Antibody Fv variants against a Nocardia MarR family regulator

The target was a MarR family winged helix-turn-helix transcriptional regulator from Nocardia, possibly a single domain of it.

Target sequence: MPLTETQVKVLAALAGLLPTEALTVQQLSSRTGFAASTVRAILGSHSYDGFASGSRRRPVVWRITARGRSLLCAPGYRDFLPYQVTTTNGAKR

Starting Fv, with heavy chain (HC) and light chain (LC) each numbered sequentially: VH: QVQLVQSGAEVKKPGASVKVSCKAFGYTSRFDAIHWVRQAPGQGLEWVGWILPDKGQTNYAQKFQGRVTMTRDTSISTAYMELSRLRSDDTAVYYCARLWDGDIDDDIWGQGTMVTVSS VL: DIQMTQSPSSVSASVGDRVTIACRASESISDDLNWYQQRPGKAPQLLIYAASNLESGVPSRFSGSGSGTDFTLTINSLQPEDFATYYCQQYDSPSYTFGGGTKLEIK

Binding was never measured; every structure and outcome here is a computed prediction.

The first trial made HC A33P and HC Q57K. HC Ala33 had no steady target contact, and HC Gln57 only grazed target Ser30 and Arg31. The pair made for a better predicted binder and became the template, the design on which further mutations were made. HC Lys57 hydrogen-bonded to the backbone of both target residues, while HC Pro33 brushed target Ser30. Lysine may have suited the exposed carbonyls near a helix end, or proline may have steadied its loop.

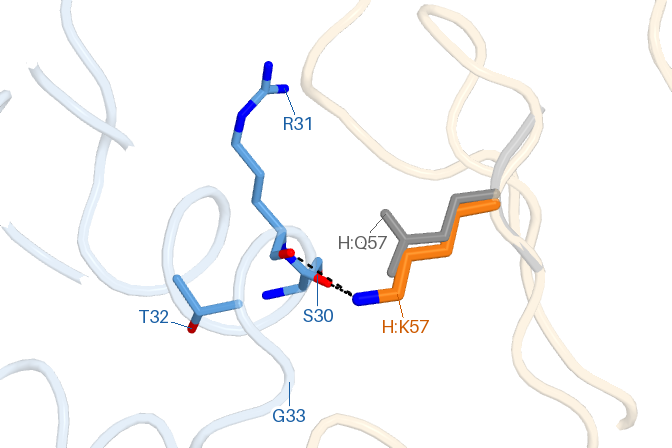
HC Q57K beside target Ser30 and Arg31, with the old side chain gray, the new one orange and target residues blue. Dashes in these pictures mark polar contacts in a single prediction; the discussion ignores those that don't recur across predictions.

Trial 2 combined HC D32Y and LC D32T. HC Asp32 had hydrogen-bonded to target Gln27, and LC Asp32 had formed a salt bridge with target Arg40. The variant was predicted to bind far less strongly, and no reliable pose emerged. Tyrosine may have crowded a small polar site, and threonine could not replace the charge facing the arginine.

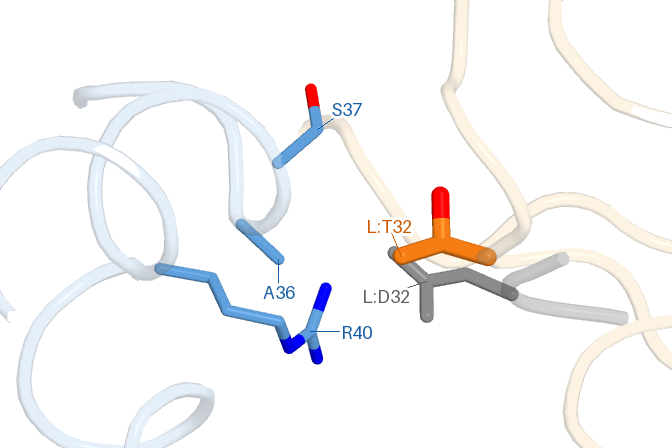
LC D32T beside target Ala36, Ser37 and Arg40.

Trial 3 paired HC D103M with LC D92Y. HC Asp103 had rested against target Pro59, while LC Asp92 had hydrogen-bonded to target Ser37 and, backbone to backbone, to target Ala36. In predicted standing, this set fell far below the template. It could not be placed with confidence, so crowding of that helix by the tyrosine ring was only one possible cause.

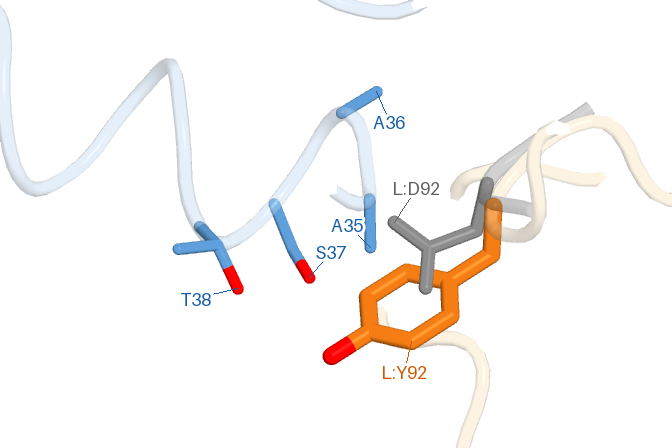
LC D92Y, laid onto the earlier design's pose, beside target Ala35, Ala36, Ser37 and Thr38.

Trial 4 made LC D92N, at the position bonded to target Ala36 and Ser37, and LC P94S, where proline had lain against target Gly33 and Phe34. As modelled, the binder underperformed the template by a wide margin and had no dependable pose. Asparagine preserves the shape of aspartate, so losing the rigid, nonpolar proline ring seemed the likelier cause, although it was not tested alone.

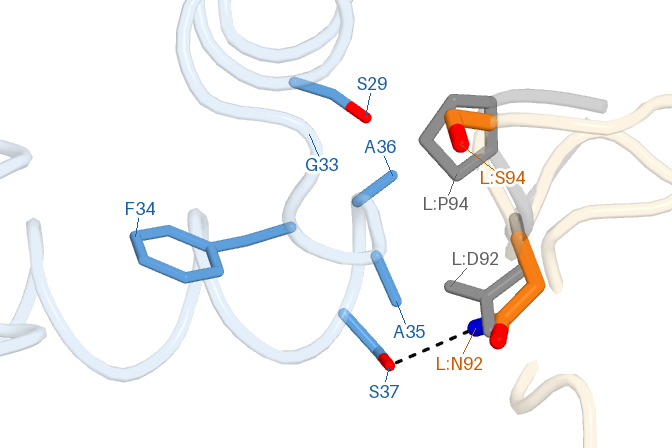
LC D92N and LC P94S beside target Gly33, Phe34, Ala36 and Ser37.

Trial 5 combined LC P94N and LC Y96T. The proline had covered target Gly33 and Phe34, and the tyrosine had hydrogen-bonded to target Gln26. These mutations made for a far worse predicted binder whose placement was uncertain. Asparagine may have loosened the loop, and threonine was probably too short to reach the glutamine.

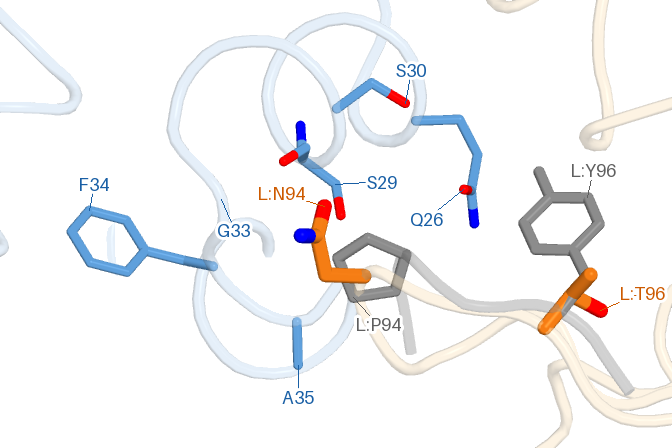
LC P94N and LC Y96T beside target Gln26, Gly33 and Phe34.

Trial 6 introduced HC L52Q and HC W100T. HC Leu52 had leaned on target Ser30, while HC Trp100 had no lasting contact. The variant was expected to bind about as strongly as the template and was not kept. HC Gln52 hydrogen-bonded to target Ser30, HC Thr100 grazed target Gln26, and HC Leu99 gained a backbone hydrogen bond to that glutamine. The new bonds may only have repaid the cost of taking polar groups out of water.

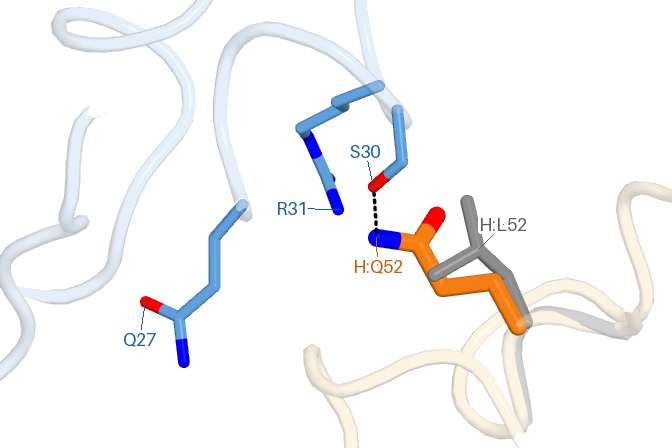
HC L52Q beside target Gln27, Ser30 and Arg31.

Trial 7 joined the reversion HC K57Q to LC D92N. The lysine had bonded to the backbone of target Ser30 and Arg31, and the aspartate to target Ala36 and Ser37. The set stood below the template in the predictions. HC Gln57 merely skimmed its partners, while LC Asn92 kept the aspartate's bonds except that to the backbone of target Ser37. The combined loss of hydrogen bonding may have mattered, but neither mutation could be blamed alone.

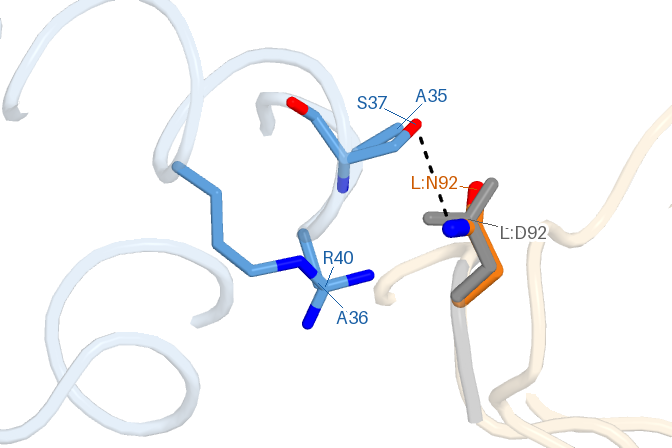
LC D92N beside target Ala36, Ser37 and Arg40.

Trial 8 made HC D54S and LC S30D. HC Asp54 had formed a salt bridge with target Arg31, and LC Ser30 had lightly touched target Ser37 and Arg40. On computed assessment, the binder greatly underperformed the template, with no trustworthy pose. Removing the charge partner of target Arg31 was a more plausible cause than adding an acid near target Arg40.

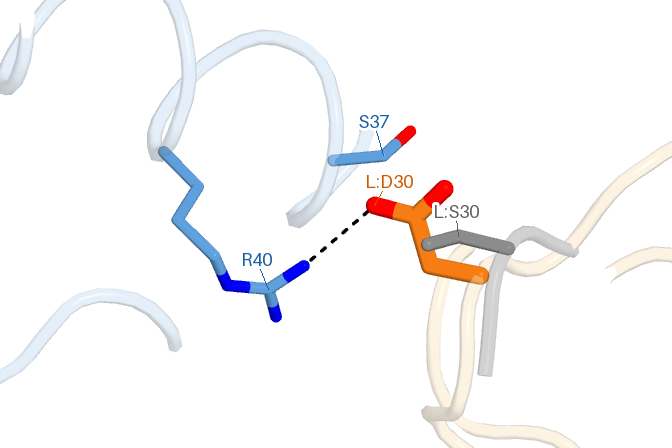
LC S30D beside target Ser37 and Arg40.

Trial 9 combined HC R30K and LC S30L. HC Arg30 had made a salt bridge with target Glu21, while LC Ser30 had sat just within reach of target Ser37 and Arg40. The pair made for a worse predicted binder. HC Lys30 preserved the bridge, and LC Leu30 pressed against target Ser37. A nonpolar side chain at that polar edge was the likelier liability.

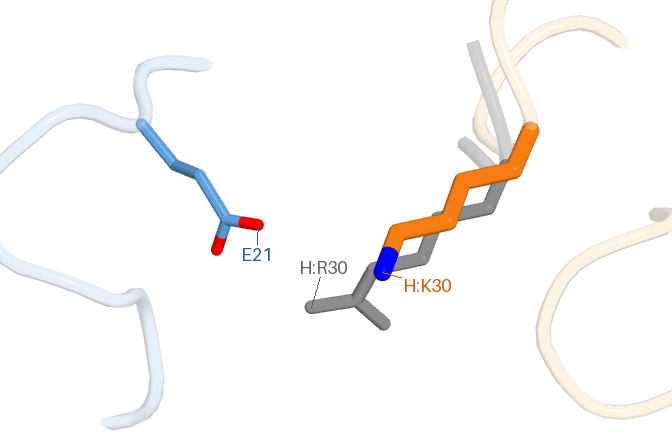
HC R30K beside target Glu21.

Trial 10 paired HC R30K, again opposite target Glu21, with HC K55N, where lysine had made no steady contact. The variant was predicted to bind more strongly and became the template. HC Lys30 held the salt bridge, and HC Asn55 brushed target Arg31. Contacts changed too little to explain the gain, though removing a positive charge near that arginine may have eased repulsion.

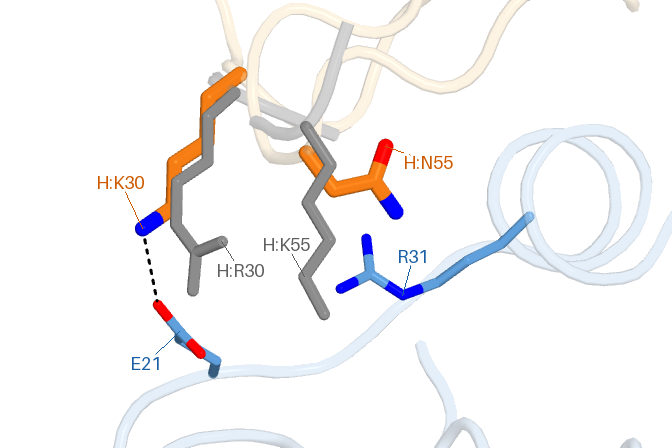
HC R30K and HC K55N beside target Glu21 and Arg31.

Trial 11 made LC S30D and LC D31K. LC Ser30 had only grazed target Arg40 in this template, and LC Asp31 had no regular partner. The set outranked the template in the predictions and replaced it. LC Asp30 lay against target Ser37 and joined LC Asp32 in pairing with target Arg40, while LC Lys31 made no steady contact. Moving the acid along the loop probably put its charge to better use. The result also pointed to HC D54S as the problem in trial 8.

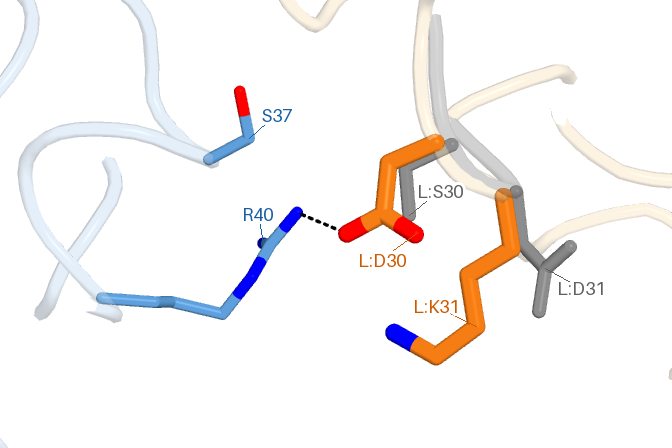
LC S30D and LC D31K beside target Ser37 and Arg40.

Trial 12 introduced HC G102S and HC D103S. The glycine had skimmed target Arg58, and the aspartate had rested on target Pro59. As modelled, the binder performed like the template, which was retained. HC Ser102 brushed target Gln26 and Pro59, while HC Ser103 hydrogen-bonded to target Thr24 and lay against it and target Gln27. HC Pro33 settled onto target Ser30, but HC Lys57 lost its bonds to the target backbone, so gains and losses may have cancelled.

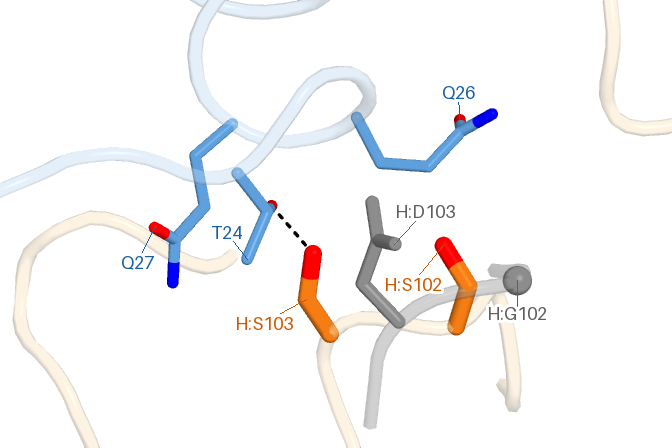
HC D103S and HC G102S beside target Thr24, Gln26 and Gln27, with the old binder laid onto the new pose.

Trial 13 combined HC D54W and LC D32E, replacing aspartates that had formed salt bridges with target Arg31 and Arg40, respectively. This made for a far worse predicted binder, and the pose shifted. LC Glu32 kept its bridge and touched target Ser37, but HC Trp54 lay against target Glu21. HC Lys30 lost its bridge, HC Phe31 left target Leu17 and Glu21 and met target Val61, and HC Ser29 and Asp32 reached target Pro59. Exchanging a small acid for a bulky ring probably drove the rearrangement.

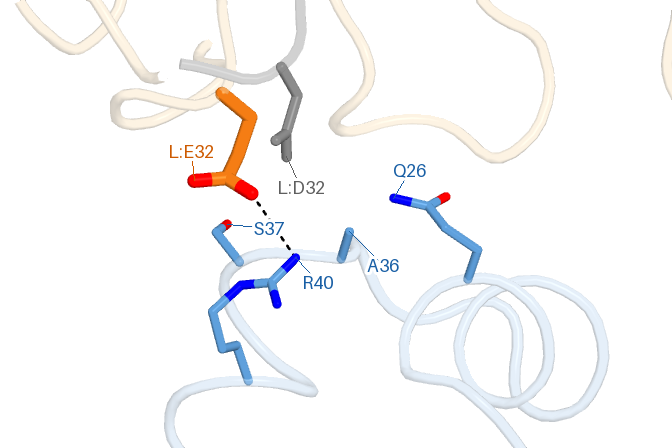
LC D32E beside target Gln26, Ala36, Ser37 and Arg40.

Trial 14 made HC F31V and HC G102Y. HC Phe31 had nestled among target Leu17, Glu21, Leu23, Gln27 and Arg31, while HC Gly102 had grazed target Arg58. The variant was expected to bind far less strongly and could not be reliably positioned. Valine may have underfilled the phenylalanine's site, or tyrosine may have distorted a loop that relied on glycine.

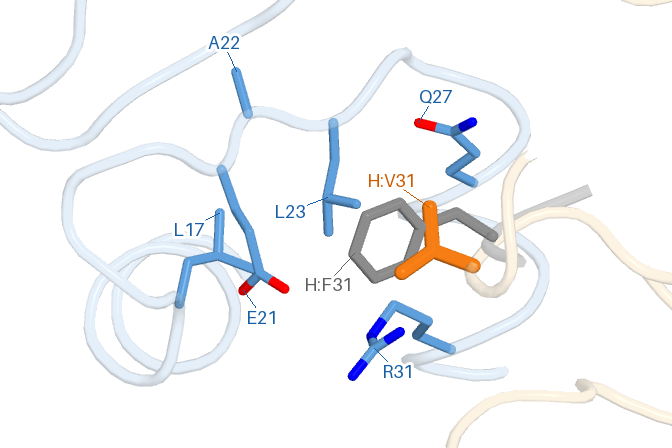
HC F31V beside target Leu17, Glu21, Leu23, Gln27 and Arg31.

Trial 15 paired HC K57Q with LC N53S. The lysine had bonded to the backbone of target Ser30 and Arg31, and the asparagine had no persistent contact. In predicted standing the set roughly matched the template, and it was not adopted. LC Ser53 likewise found no partner. Unlike in trial 7, HC Gln57 kept the backbone bonds, which suggested that a hydrogen-bond donor could serve there without a charge.

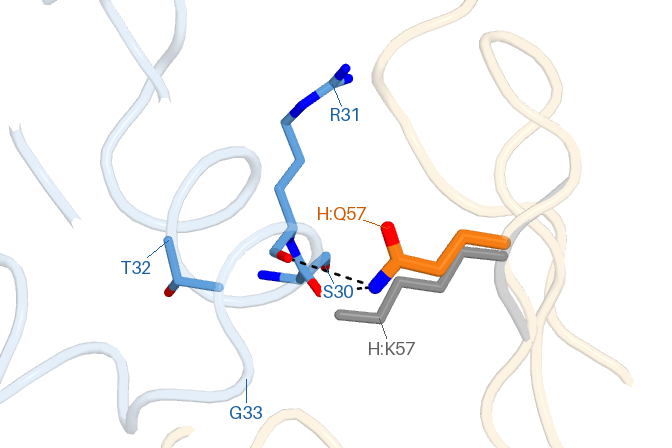
HC K57Q beside target Ser30, Arg31, Thr32 and Gly33.

Trial 16 introduced HC F31W and HC D103W. The phenylalanine had occupied the patch around target Leu17 and Leu23, and the aspartate had adjoined target Pro59. On computed assessment, the binder underperformed the template. HC Trp31 touched the same residues as before, and HC Trp103 covered target Arg58 and Pro59. The contacts did not explain the decline; excess bulk or the lost charge might have contributed.

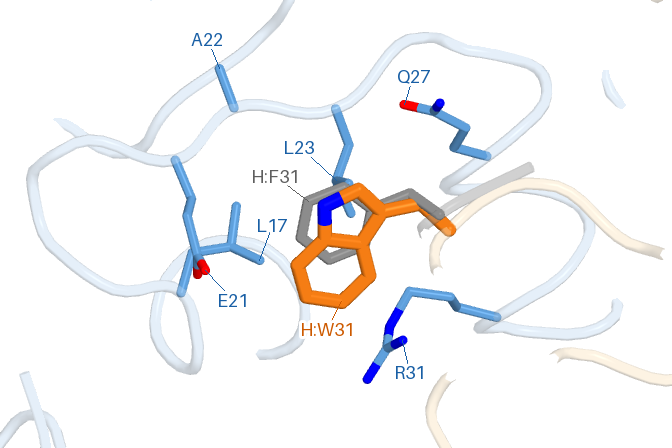
HC F31W beside target Leu17, Glu21, Leu23, Gln27 and Arg31.

Trial 17 combined HC W100Q and LC D92N. The tryptophan had no stable contact, while the aspartate had hydrogen-bonded to target Ala36 and Ser37. The pair made for a better predicted binder and became the template. HC Gln100 had no steady partner, and LC Asn92 kept the old bonds except that to the backbone of target Ser37. HC Lys57 lost its bond to target Ser30, and LC Asp30 its packing against target Ser37. These contacts did not account for the gain, which may have come indirectly from removing a bulky ring from the HC loop.

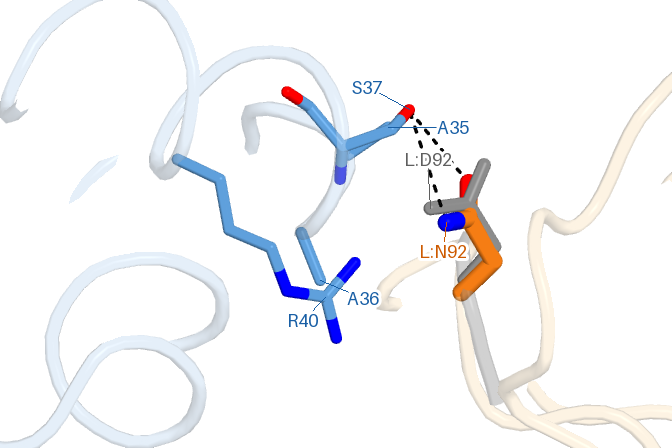
LC D92N beside target Ala35, Ala36, Ser37 and Arg40.

Trial 18 made HC D32E and LC D32I. HC Asp32 had lain against target Gln27 and hydrogen-bonded to it, and LC Asp32 had paired with target Arg40. The variant was predicted to bind far less strongly. HC Glu32 only brushed the glutamine, and LC Ile32 sat against target Ala36 and Ser37, whose backbone gained bonds from LC Asn92. LC Asp30 also lost its bridge to target Arg40, and HC Asp103 its packing against target Thr24. The new contacts apparently could not make up for the lost polar pairings.

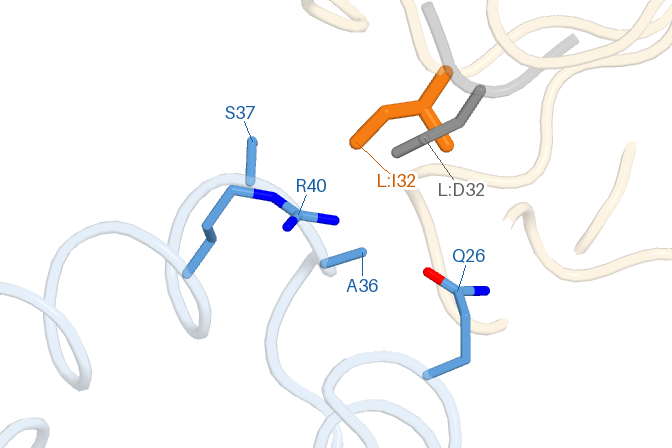
LC D32I beside target Gln26, Ala36, Ser37 and Arg40.

The best design overall came from trial 17. It carried HC R30K, A33P, K55N, Q57K and W100Q with LC S30D, D31K and D92N, ranked far above the start, and had a confidently predicted interface.

Final sequence: VH: QVQLVQSGAEVKKPGASVKVSCKAFGYTSKFDPIHWVRQAPGQGLEWVGWILPDNGKTNYAQKFQGRVTMTRDTSISTAYMELSRLRSDDTAVYYCARLQDGDIDDDIWGQGTMVTVSS VL: DIQMTQSPSSVSASVGDRVTIACRASESIDKDLNWYQQRPGKAPQLLIYAASNLESGVPSRFSGSGSGTDFTLTINSLQPEDFATYYCQQYNSPSYTFGGGTKLEIK

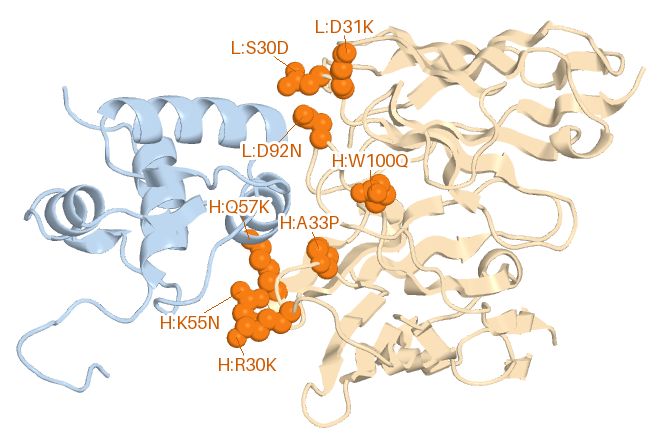
The whole final complex, with the target pale blue, the binder pale orange and side chains that differ from the start as orange spheres.

The predictions favored matched charges: acids at LC 30 and LC 32 for target Arg40, aspartate at HC 54 for target Arg31, and lysine or arginine at HC 30 for target Glu21. For packing, they favored HC Phe31 on the patch around target Leu17 and Leu23, and LC Pro94 against target Gly33 and Phe34. The preferred polar partners were HC Asp32 for target Gln27, a long hydrogen-bond donor at HC 57 for the backbone near target Arg31, aspartate or asparagine at LC 92 for target Ala36 and Ser37, and a small polar residue at HC 103 for target Thr24. HC Trp50 on target Ser30, and HC Asp101 and LC Tyr91 on target Gln26, also formed part of the interface but were never varied.

Because all mutations came in pairs, these preferences remained inferences. With that limit, the predictions argued against removing the acids facing the target's arginines, resizing HC Phe31 or HC Asp32, replacing LC Pro94 and perhaps LC Tyr96, putting leucine at LC 30, or adding large aromatic rings at HC 54, HC 102, HC 103 or LC 92.